Mutations in a minibinder against a Saprospiraceae lipoprotein

The target is a lipoprotein from a Saprospiraceae bacterium, or possibly one domain of it.

Target sequence: MKLHNLFILVILITGCSKNVQQTDWKIGEGMEFYLTELPVSHSYSVDYSKLDLDLIPLEDTPVIRYNDIKKYFKKDHTLELNITNDKILFGQTGINGKMFVVTLDKNPVYCGFYWPVYSSAICNYVFLQFPLLTDGMQTSDKINLILANTGVPDPRAHSGLMDRLKADDKLIE

Starting minibinder: MRKRADNWARQFTEILFDADEISFQTYDGTEYVLKKDDDGRVRIYEVTDDGPEEVASYDTDDPNAEKAVVEYLRELIEAQ

Structure prediction before any mutation:
Amino acid sequence: MKLHNLFILVILITGCSKNVQQTDWKIGEGMEFYLTELPVSHSYSVDYSKLDLDLIPLEDTPVIRYNDIKKYFKKDHTLELNITNDKILFGQTGINGKMFVVTLDKNPVYCGFYWPVYSSAICNYVFLQFPLLTDGMQTSDKINLILANTGVPDPRAHSGLMDRLKADDKLIE
Amino acid sequence: MRKRADNWARQFTEILFDADEISFQTYDGTEYVLKKDDDGRVRIYEVTDDGPEEVASYDTDDPNAEKAVVEYLRELIEAQ
């Protein structure tokens, strides 16, 4: 009698561990990167931490989906991706980059600028660069989110984003 | 459409009056530069092959200038 009850308990314990992990998030779930509907160039005089992001129309589909994010390194805000950077379609931009918005479950969290590696202009906020490619044939699965201005609160440290990345086993502390 | 264009117009106008310059492209790819110039005027430039061309100008001392900029930009974006 007692031995059969222990059997059942052990079986139930061993069966639960694999049902929790989600590895196939839909568009609109988790951390995503969207281009703005109209391309917006960086202007050095703007305080982007004060923008009303709810007023900024975004493209319908993200350029980086949550599924594309393999790991997020909290120490330096580097993303390791499941894709290479040649698959990320930011499009052409001038030396002042173009705006993107980071969302959590489609809610805007902060803006930043895709910054071409050949630009010598100065960004005053968050920017995203791909590694410099000398011959154009090399690709990378890493991207960096860089905050150039230390005089504003760091939007990359948003607790909701960090907690979500940790819950989904994407955050490296 | 009208709501999206209004959101853009209000956002660009707020940036322009706070930070003196902003640029964007409309849906057809035309570049516009909005500037608050030293002479007390706000100007909207369309970037053409011949360089920037002034398409609107407003006196910043006019209490209606900010509204006029919003309405110009909303109509500009809606026309796309």
């Amino acid at each position: 009698m007692k031995l059969h009850n222990l059997f059942i308990l052990v079986i139930l314990i061993t069966g639960c561990s694999k049902n929790v992990q989600q590895t196939d998030w839909k568009i609109g779930e988790g951390m995503e990167f969207y281009l703005t509907e109209l391309p917006v160039s960086h202007s050095y005089s703007v305080d982007y931490s004060k923008l009303d992001l709810d007023l900024i129309p975004l493209e319908d589909t993200p350029v980086i989906r949550y599924n594309d994010i393999k790991k997020y390194f909290k120490k330096d805000h580097t993303l390791e991706l499941n894709i290479t950077n040649d698959k990320i379609l930011f499009g052409q931009t001038g030396i002042n980059g173009k705006m993107f918005v980071v969302t959590l479950d489609k809610n805007p969290v902060y803006c930043g600028f895709y910054w071409p590696v050949y630009s010598s202009a100065i960004c005053n906020y968050v920017f995203l660069q791909f590694p410099l490619l000398t011959d154009g044939m090399q690709t990378s699965d890493k991207i960096n989110l860089i905050l150039a201005n230390t005089g504003v609160p760091d939007p990359r440290a948003h607790s909701g984003l960090m907690d979500r990345l940790k819950a989904d086993d994407k955050l490296i502390e | 459409m009208r709501k999206r264009a209004d959101n853009w117009a209000r956002q660009f106008t707020e940036i322009l009056f706070d930070a003196d310059e902003i640029s964007f492209q409309t849906y057809d790819g035309t570049e516009y530069v909005l500037k608050k110039d030293d002479d007390g005027r706000v100007r909207i430039y369309e970037v053409t092959d011949d360089g920037p061309e002034e398409v609107a100008s407003y006196d910043t001392d006019d209490p209606n200038a900010e509204k006029a900029v919003v309405e110009y930009l909303r109509e500009l974006i809606e026309a796309q």

All structures here are predicted, and every binding outcome is calculated from them rather than measured.

The first design changes the binder's Trp8 to Phe, and predicted affinity falls. From the first helix, the tryptophan lies against the target's Thr36, Glu37, Leu38, Val40, Ile56 and Pro57. With phenylalanine, the binder cannot be placed reliably on the target. The smaller ring probably covers too little of this broad, largely nonpolar patch. The starting design remains the baseline.

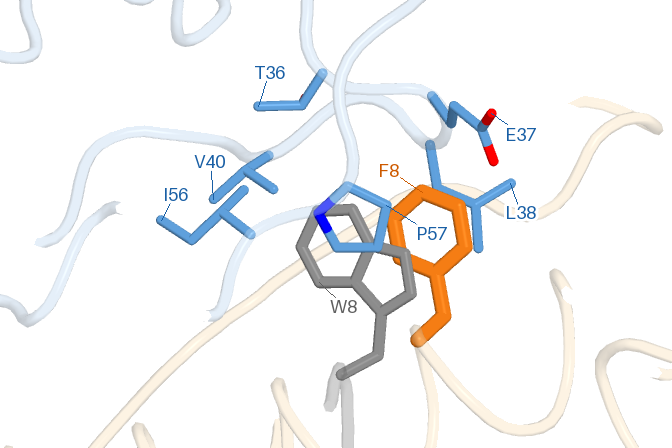
Trp8 to Phe beside target Thr36, Glu37, Leu38, Val40, Ile56 and Pro57, with the old side chain in gray, the new one in orange and target residues in blue. Throughout, dashed lines are the polar contacts of just the one model drawn; the description keeps to bonds found in a majority of the models.

Ala19 to Ser, in the binder loop after that helix, is favored by the calculation. Serine keeps alanine's contacts with the target's Ser45 and Val46 and adds a hydrogen bond to the Ser45 backbone. A hydroxyl plausibly suits this spot because it offers a polar partner with little extra bulk. The binder's Asn7, Gln11 and Asp20 also gain contacts with target Pro57, Leu55 and Ser45, respectively. This design becomes the baseline.

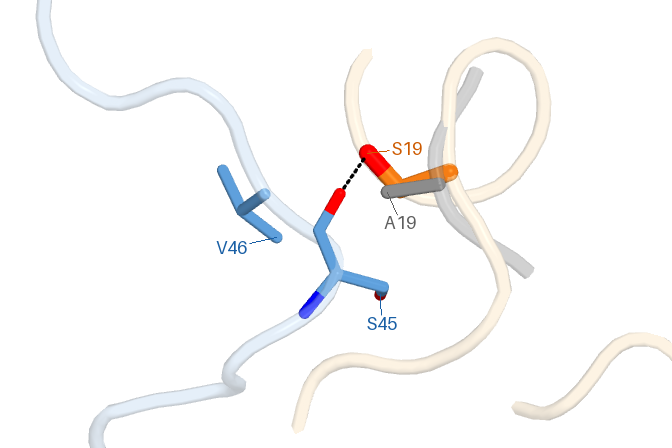
Ala19 to Ser, shown with target Ser45 and Val46.

With Gln80 to Ser at the binder's C-terminus, predicted affinity rises. Neither residue makes lasting contact with the target. Elsewhere, the binder's Gln11 gains a hydrogen bond to the backbone of target Asp52, while binder Ser19 loses its new hydrogen bond and binder Phe24 loses touch with target Leu38. These mixed, distant changes do not explain the gain. Ser80 is carried forward.

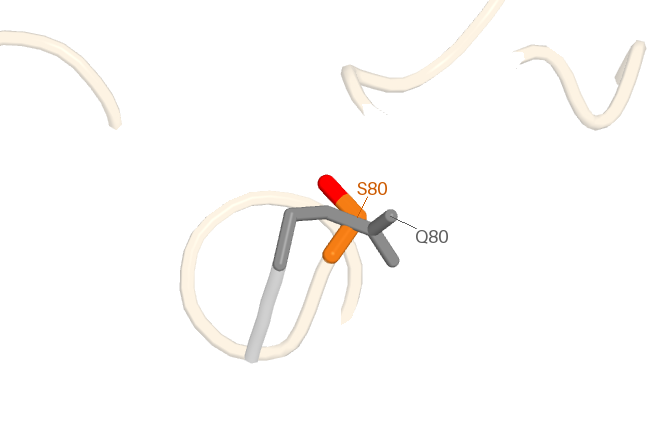
Gln80 to Ser, with no target residue near enough to draw.

Arg4 to Ile, early in the binder's first helix, is strongly disfavored by the calculation. Arginine lies along the target's Glu37 and forms a salt bridge with it, whereas isoleucine touches target Pro57 instead. The binder's Gln11 loses its bond to target Asp52, and binder Asp20 and Ile22 lose contact with target Ser45 and Val40. Such scattered losses suggest that the branched, nonpolar side chain shifts how the binder sits. The baseline keeps Arg4.

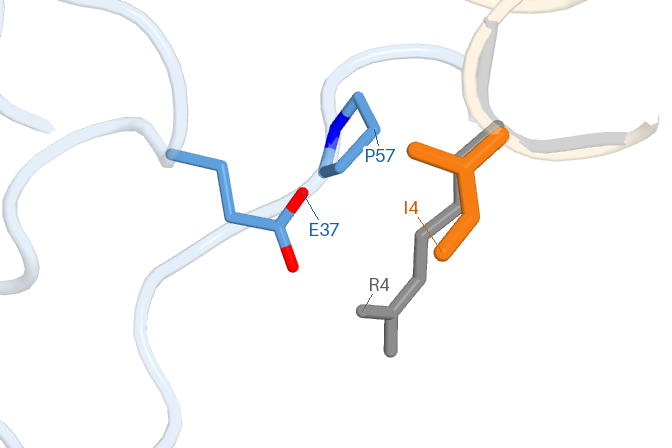
Arg4 to Ile, shown with target Glu37 and Pro57.

Changing Glu14 to Gln in the same helix leaves predicted affinity about level. Neither side chain engages the target consistently, so the negative charge appears to matter little here. The mutation is not kept.

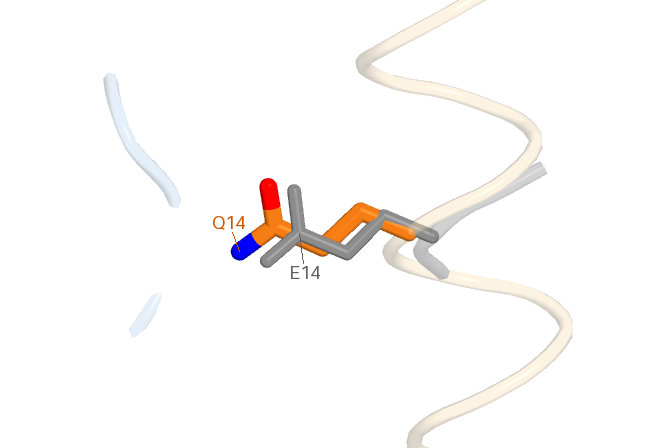
Glu14 to Gln, with no target residue in close range.

The next design takes Phe24 to Lys in the binder's first strand, and predicted affinity falls sharply. Phenylalanine rests against the target's Val40, while the lysine variant has no dependable bound arrangement. A flexible, charged side chain is a poor partner for valine, and losing the ring may also unsettle the binder's own strand. Phe24 stays.

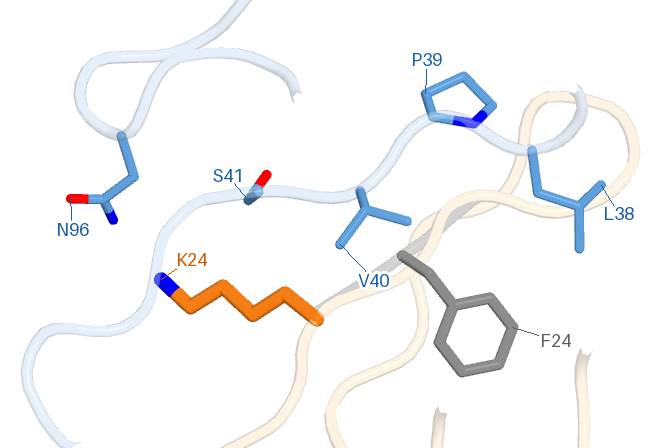
Phe24 to Lys, with the variant laid onto the earlier design's pose near target Leu38, Pro39, Val40, Ser41 and Asn96.

Tyr27 to Pro, in the binder loop following that strand, is disfavored by the calculation. Tyrosine hydrogen-bonds to the target's Glu37 and leans on both Glu37 and Leu38. Proline, which has no hydrogen-bond donor, retains only Leu38. The binder's Phe24 also comes away from target Val40, although binder Ser19 regains its bond to the backbone of target Ser45. The lost hold on Glu37 is a likely cause, perhaps along with proline's constraint on the loop. The baseline is unchanged.

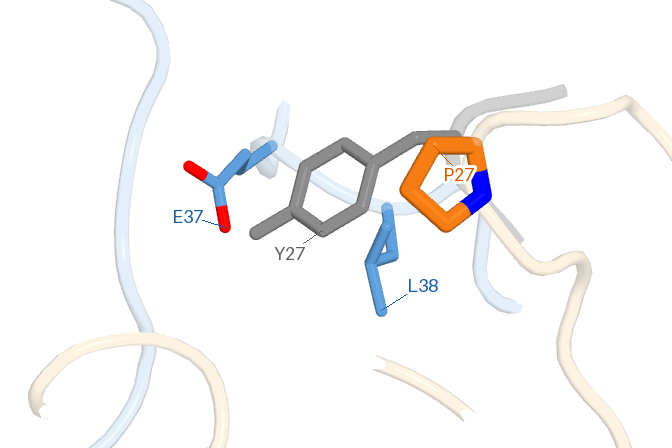
Tyr27 to Pro, shown with target Glu37 and Leu38.

The calculation is essentially indifferent to Ser23 to Thr in the binder's first strand. Both residues make a backbone-to-backbone hydrogen bond with the target's Ser41, and threonine adds some contact with that residue. The position seems to contribute mainly through its backbone, which the extra methyl group leaves intact. Ser23 is retained.

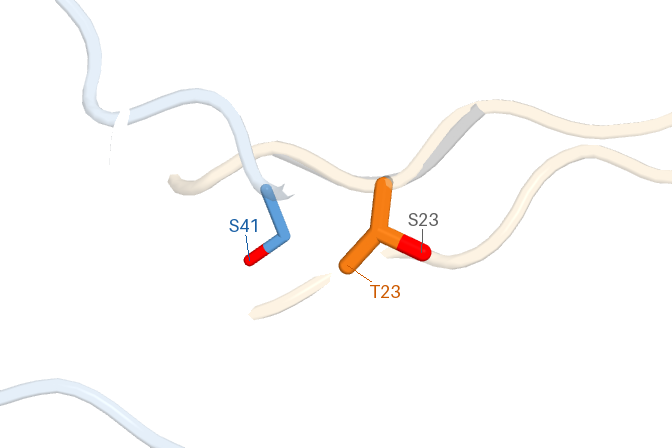
Ser23 to Thr, shown with target Ser41.

When the binder's Phe24 changes to Met, predicted affinity falls steeply. Methionine fails to keep the ring's contact with target Val40 and finds no other stable partner. Its neighbors suffer too: binder Asp20 leaves target Ser45, binder Ile22 leaves Val40, and binder Ser23 loses its backbone bond to target Ser41. Together with the lysine result, this suggests that being nonpolar is not enough, and that the rigid ring helps hold this stretch against the target. The baseline keeps phenylalanine.

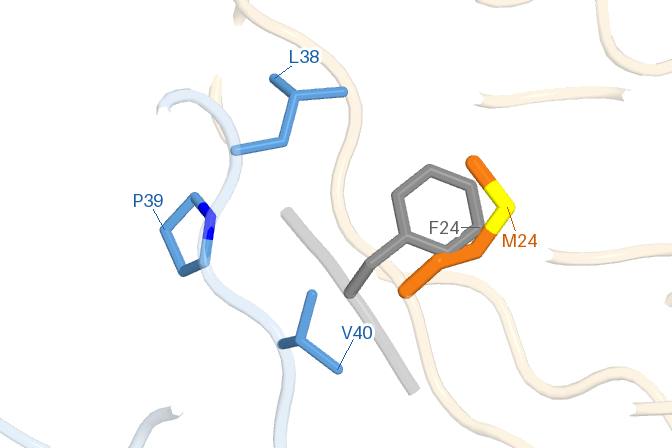
Phe24 to Met, shown with target Leu38, Pro39 and Val40.

Glu75 to Asp, in the binder's second helix, makes no appreciable difference to predicted affinity. The mutation shortens the side chain while preserving its charge, and neither form has a regular partner on the target. It is not carried forward.

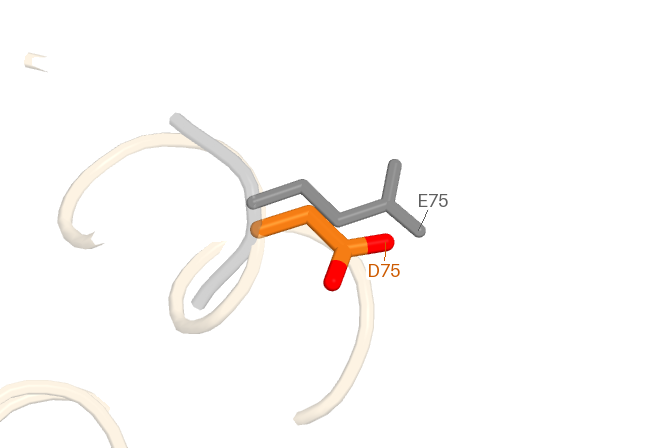
Glu75 to Asp, with no target residue close enough to show.

Arg4 to Ser is favored by the calculation. The binder gives up arginine's salt bridge and contact with target Glu37, and serine has no consistent target contact in this comparison. The contacts therefore do not explain the gain, but they show that the salt bridge is dispensable in the model. Isoleucine's poor result probably reflects its own shape or nonpolar character, which a small polar residue avoids. The Ser4 design becomes the baseline.

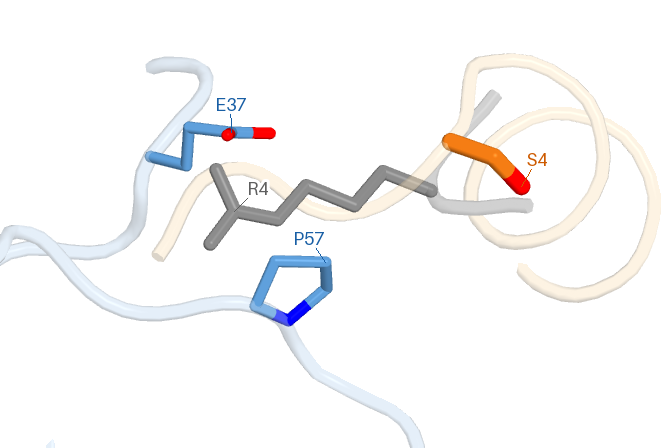
Arg4 to Ser, shown with target Glu37 and Pro57.

Predicted affinity rises with Asp20 to Thr, in the binder loop leading into the first strand. Aspartate touches the target's Ser45 and bonds to it through the binder backbone. Threonine preserves that backbone bond and adds a side-chain hydrogen bond to Ser45, while binder Gln11 gains contact with target Leu55. A neutral hydroxyl, able to donate or accept a hydrogen bond, may pair with this serine more readily than the carboxylate does. Thr20 joins the baseline.

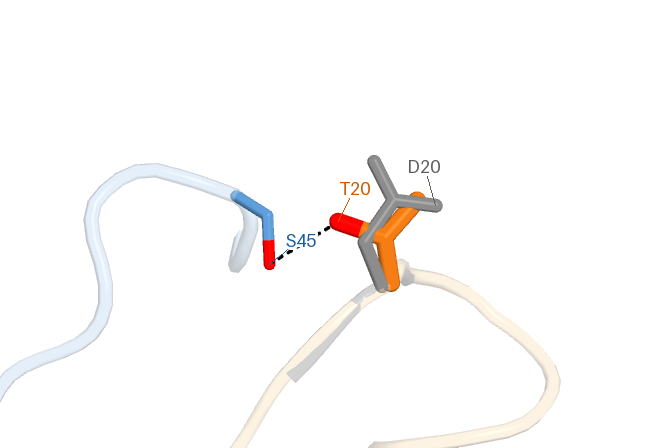
Asp20 to Thr, shown with target Ser45.

Thr26 to Trp, in the binder's first strand, is heavily disfavored by the calculation. Threonine only grazes the target's Leu38, and tryptophan makes fuller contact with it. However, the binder's Ile22 and Phe24 both lose target Val40, and binder Ile77 in the second helix loses Leu38. The large ring appears to win its own contact by crowding out the existing hydrophobic ones. Thr26 stays.

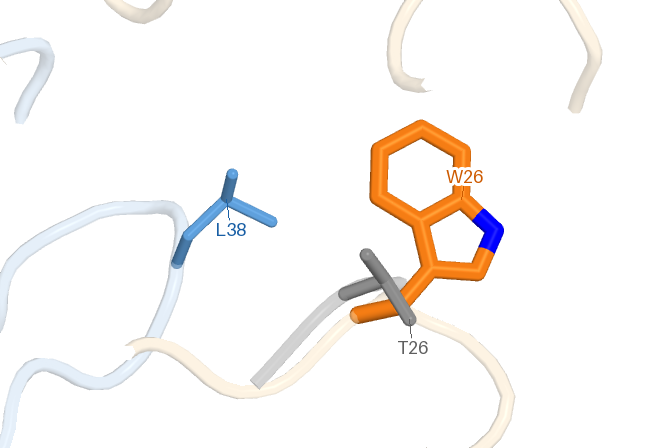
Thr26 to Trp, shown with target Leu38.

With Val42 to Ile in the binder's third strand, predicted affinity holds roughly steady. Both are branched, nonpolar residues suited to a strand, and neither has sustained contact with the target. The baseline keeps valine.

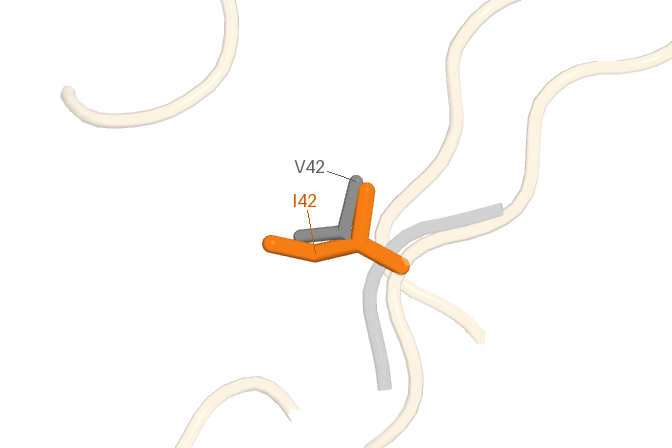
Val42 to Ile, with no target residue nearby to draw.

Glu14 to Gln, now made in the baseline carrying Ser4 and Thr20, is again neutral in the calculation. Binder position 14 still has no regular target partner. The binder's Asn7 picks up a contact with target Pro57, without evident benefit, and Glu14 is retained.

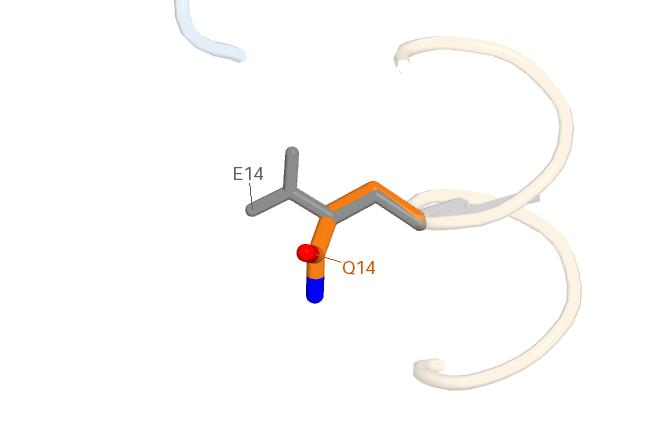
Glu14 to Gln in the updated baseline, with no target residue in close range.

Arg10 to Glu reverses a charge on the binder's first helix, and predicted affinity is about the same. Neither side chain settles against the target, which probably explains the tolerance. The contact between binder Asn7 and target Pro57 appears here as well. The mutation is not adopted.

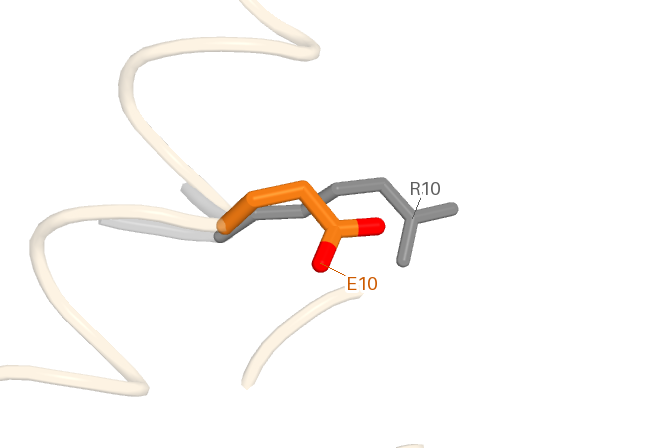
Arg10 to Glu, with no target residue near enough to show.

For Ile15 to Phe, near the end of the binder's first helix, predicted affinity falls a long way. Isoleucine fits against the target's Val46 and Leu51, but phenylalanine keeps only Leu51, and binder Ile22 loses target Val40. Both side chains are hydrophobic, so shape is the likely problem: the longer, flat ring seems unable to sit where the compact branched residue does. Ile15 remains.

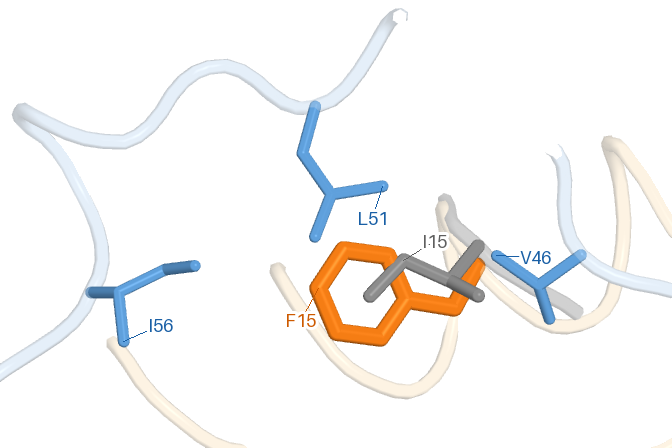
Ile15 to Phe, shown with target Val46, Leu51 and Ile56.

The calculation strongly disfavors Trp8 to Lys in the binder. Lysine still touches the target's Glu37, Leu38 and Pro57, and a salt bridge replaces tryptophan's hydrogen bond to Glu37, but target Thr36, Val40 and Ile56 are lost. The helix contacts also rearrange. Binder Lys3 bonds through its backbone to Glu37, and binder Gln11 and Phe12 meet Pro57. Meanwhile binder Ile15 leaves target Val46 and Leu51, and binder Ser4 loses a hydrogen bond to Glu37 that the baseline shows in this comparison. As with phenylalanine, the inference is that a smaller side chain cannot replace the broad indole surface, even with a complementary charge. Trp8 stays.

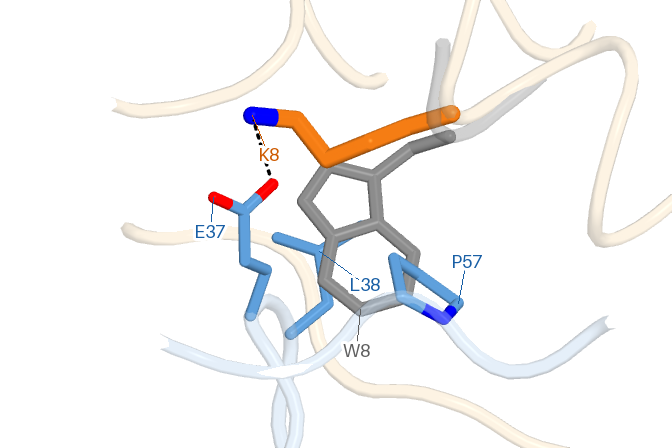
Trp8 to Lys, with the old binder laid onto the new pose beside target Glu37, Leu38 and Pro57.

The best design overall carries Arg4 to Ser, Ala19 to Ser, Asp20 to Thr and Gln80 to Ser. Its predicted affinity is far higher than that of the starting design, and its interface is modelled with confidence.

Final minibinder: MRKSADNWARQFTEILFDSTEISFQTYDGTEYVLKKDDDGRVRIYEVTDDGPEEVASYDTDDPNAEKAVVEYLRELIEAS

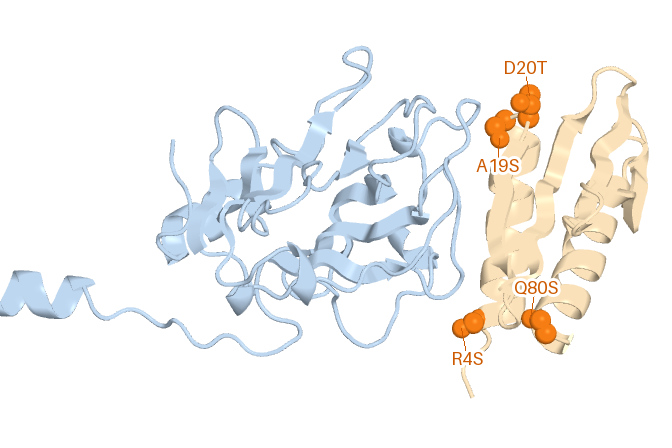
The whole final complex, with the target in pale blue, the binder in pale orange and the side chains that differ from the start as orange spheres.

Against this target, the predictions favor closely fitted hydrophobic side chains over a mostly loop surface. The binder needs the broad ring of Trp8 across target Thr36, Glu37, Leu38, Val40, Ile56 and Pro57, the aromatic Phe24 against target Val40, and the compact Ile15 against target Val46 and Leu51. Binder Phe12 and Ile22 on Val40, and Ile77 on Leu38, complete this surface, though none is tested by mutation.

Around it, the predictions favor backbone bonding and neutral polar groups. Binder Glu21 bonds through its backbone to target Ser43 and Ser45, while binder Ser23 and Gln25 pair with the backbones of target Ser41 and Pro39. Small hydroxyl residues suit binder positions 19 and 20 beside target Ser45. Target Glu37 is served by hydrogen bonds from binder Tyr27, Trp8 and, less consistently, Ser4, with no salt bridge required. Binder Ser80 is favored for reasons the contacts do not reveal, and the mutations tried at binder positions 10, 14, 23, 42 and 75 make little difference.

The calculation argues against shrinking Trp8, replacing the Phe24 ring with a flexible chain, forcing aromatic bulk into positions 15 or 26, and placing isoleucine at 4 or proline at 27. A new contact is generally a poor trade when it costs the binder its modelled hold on the target's Val40.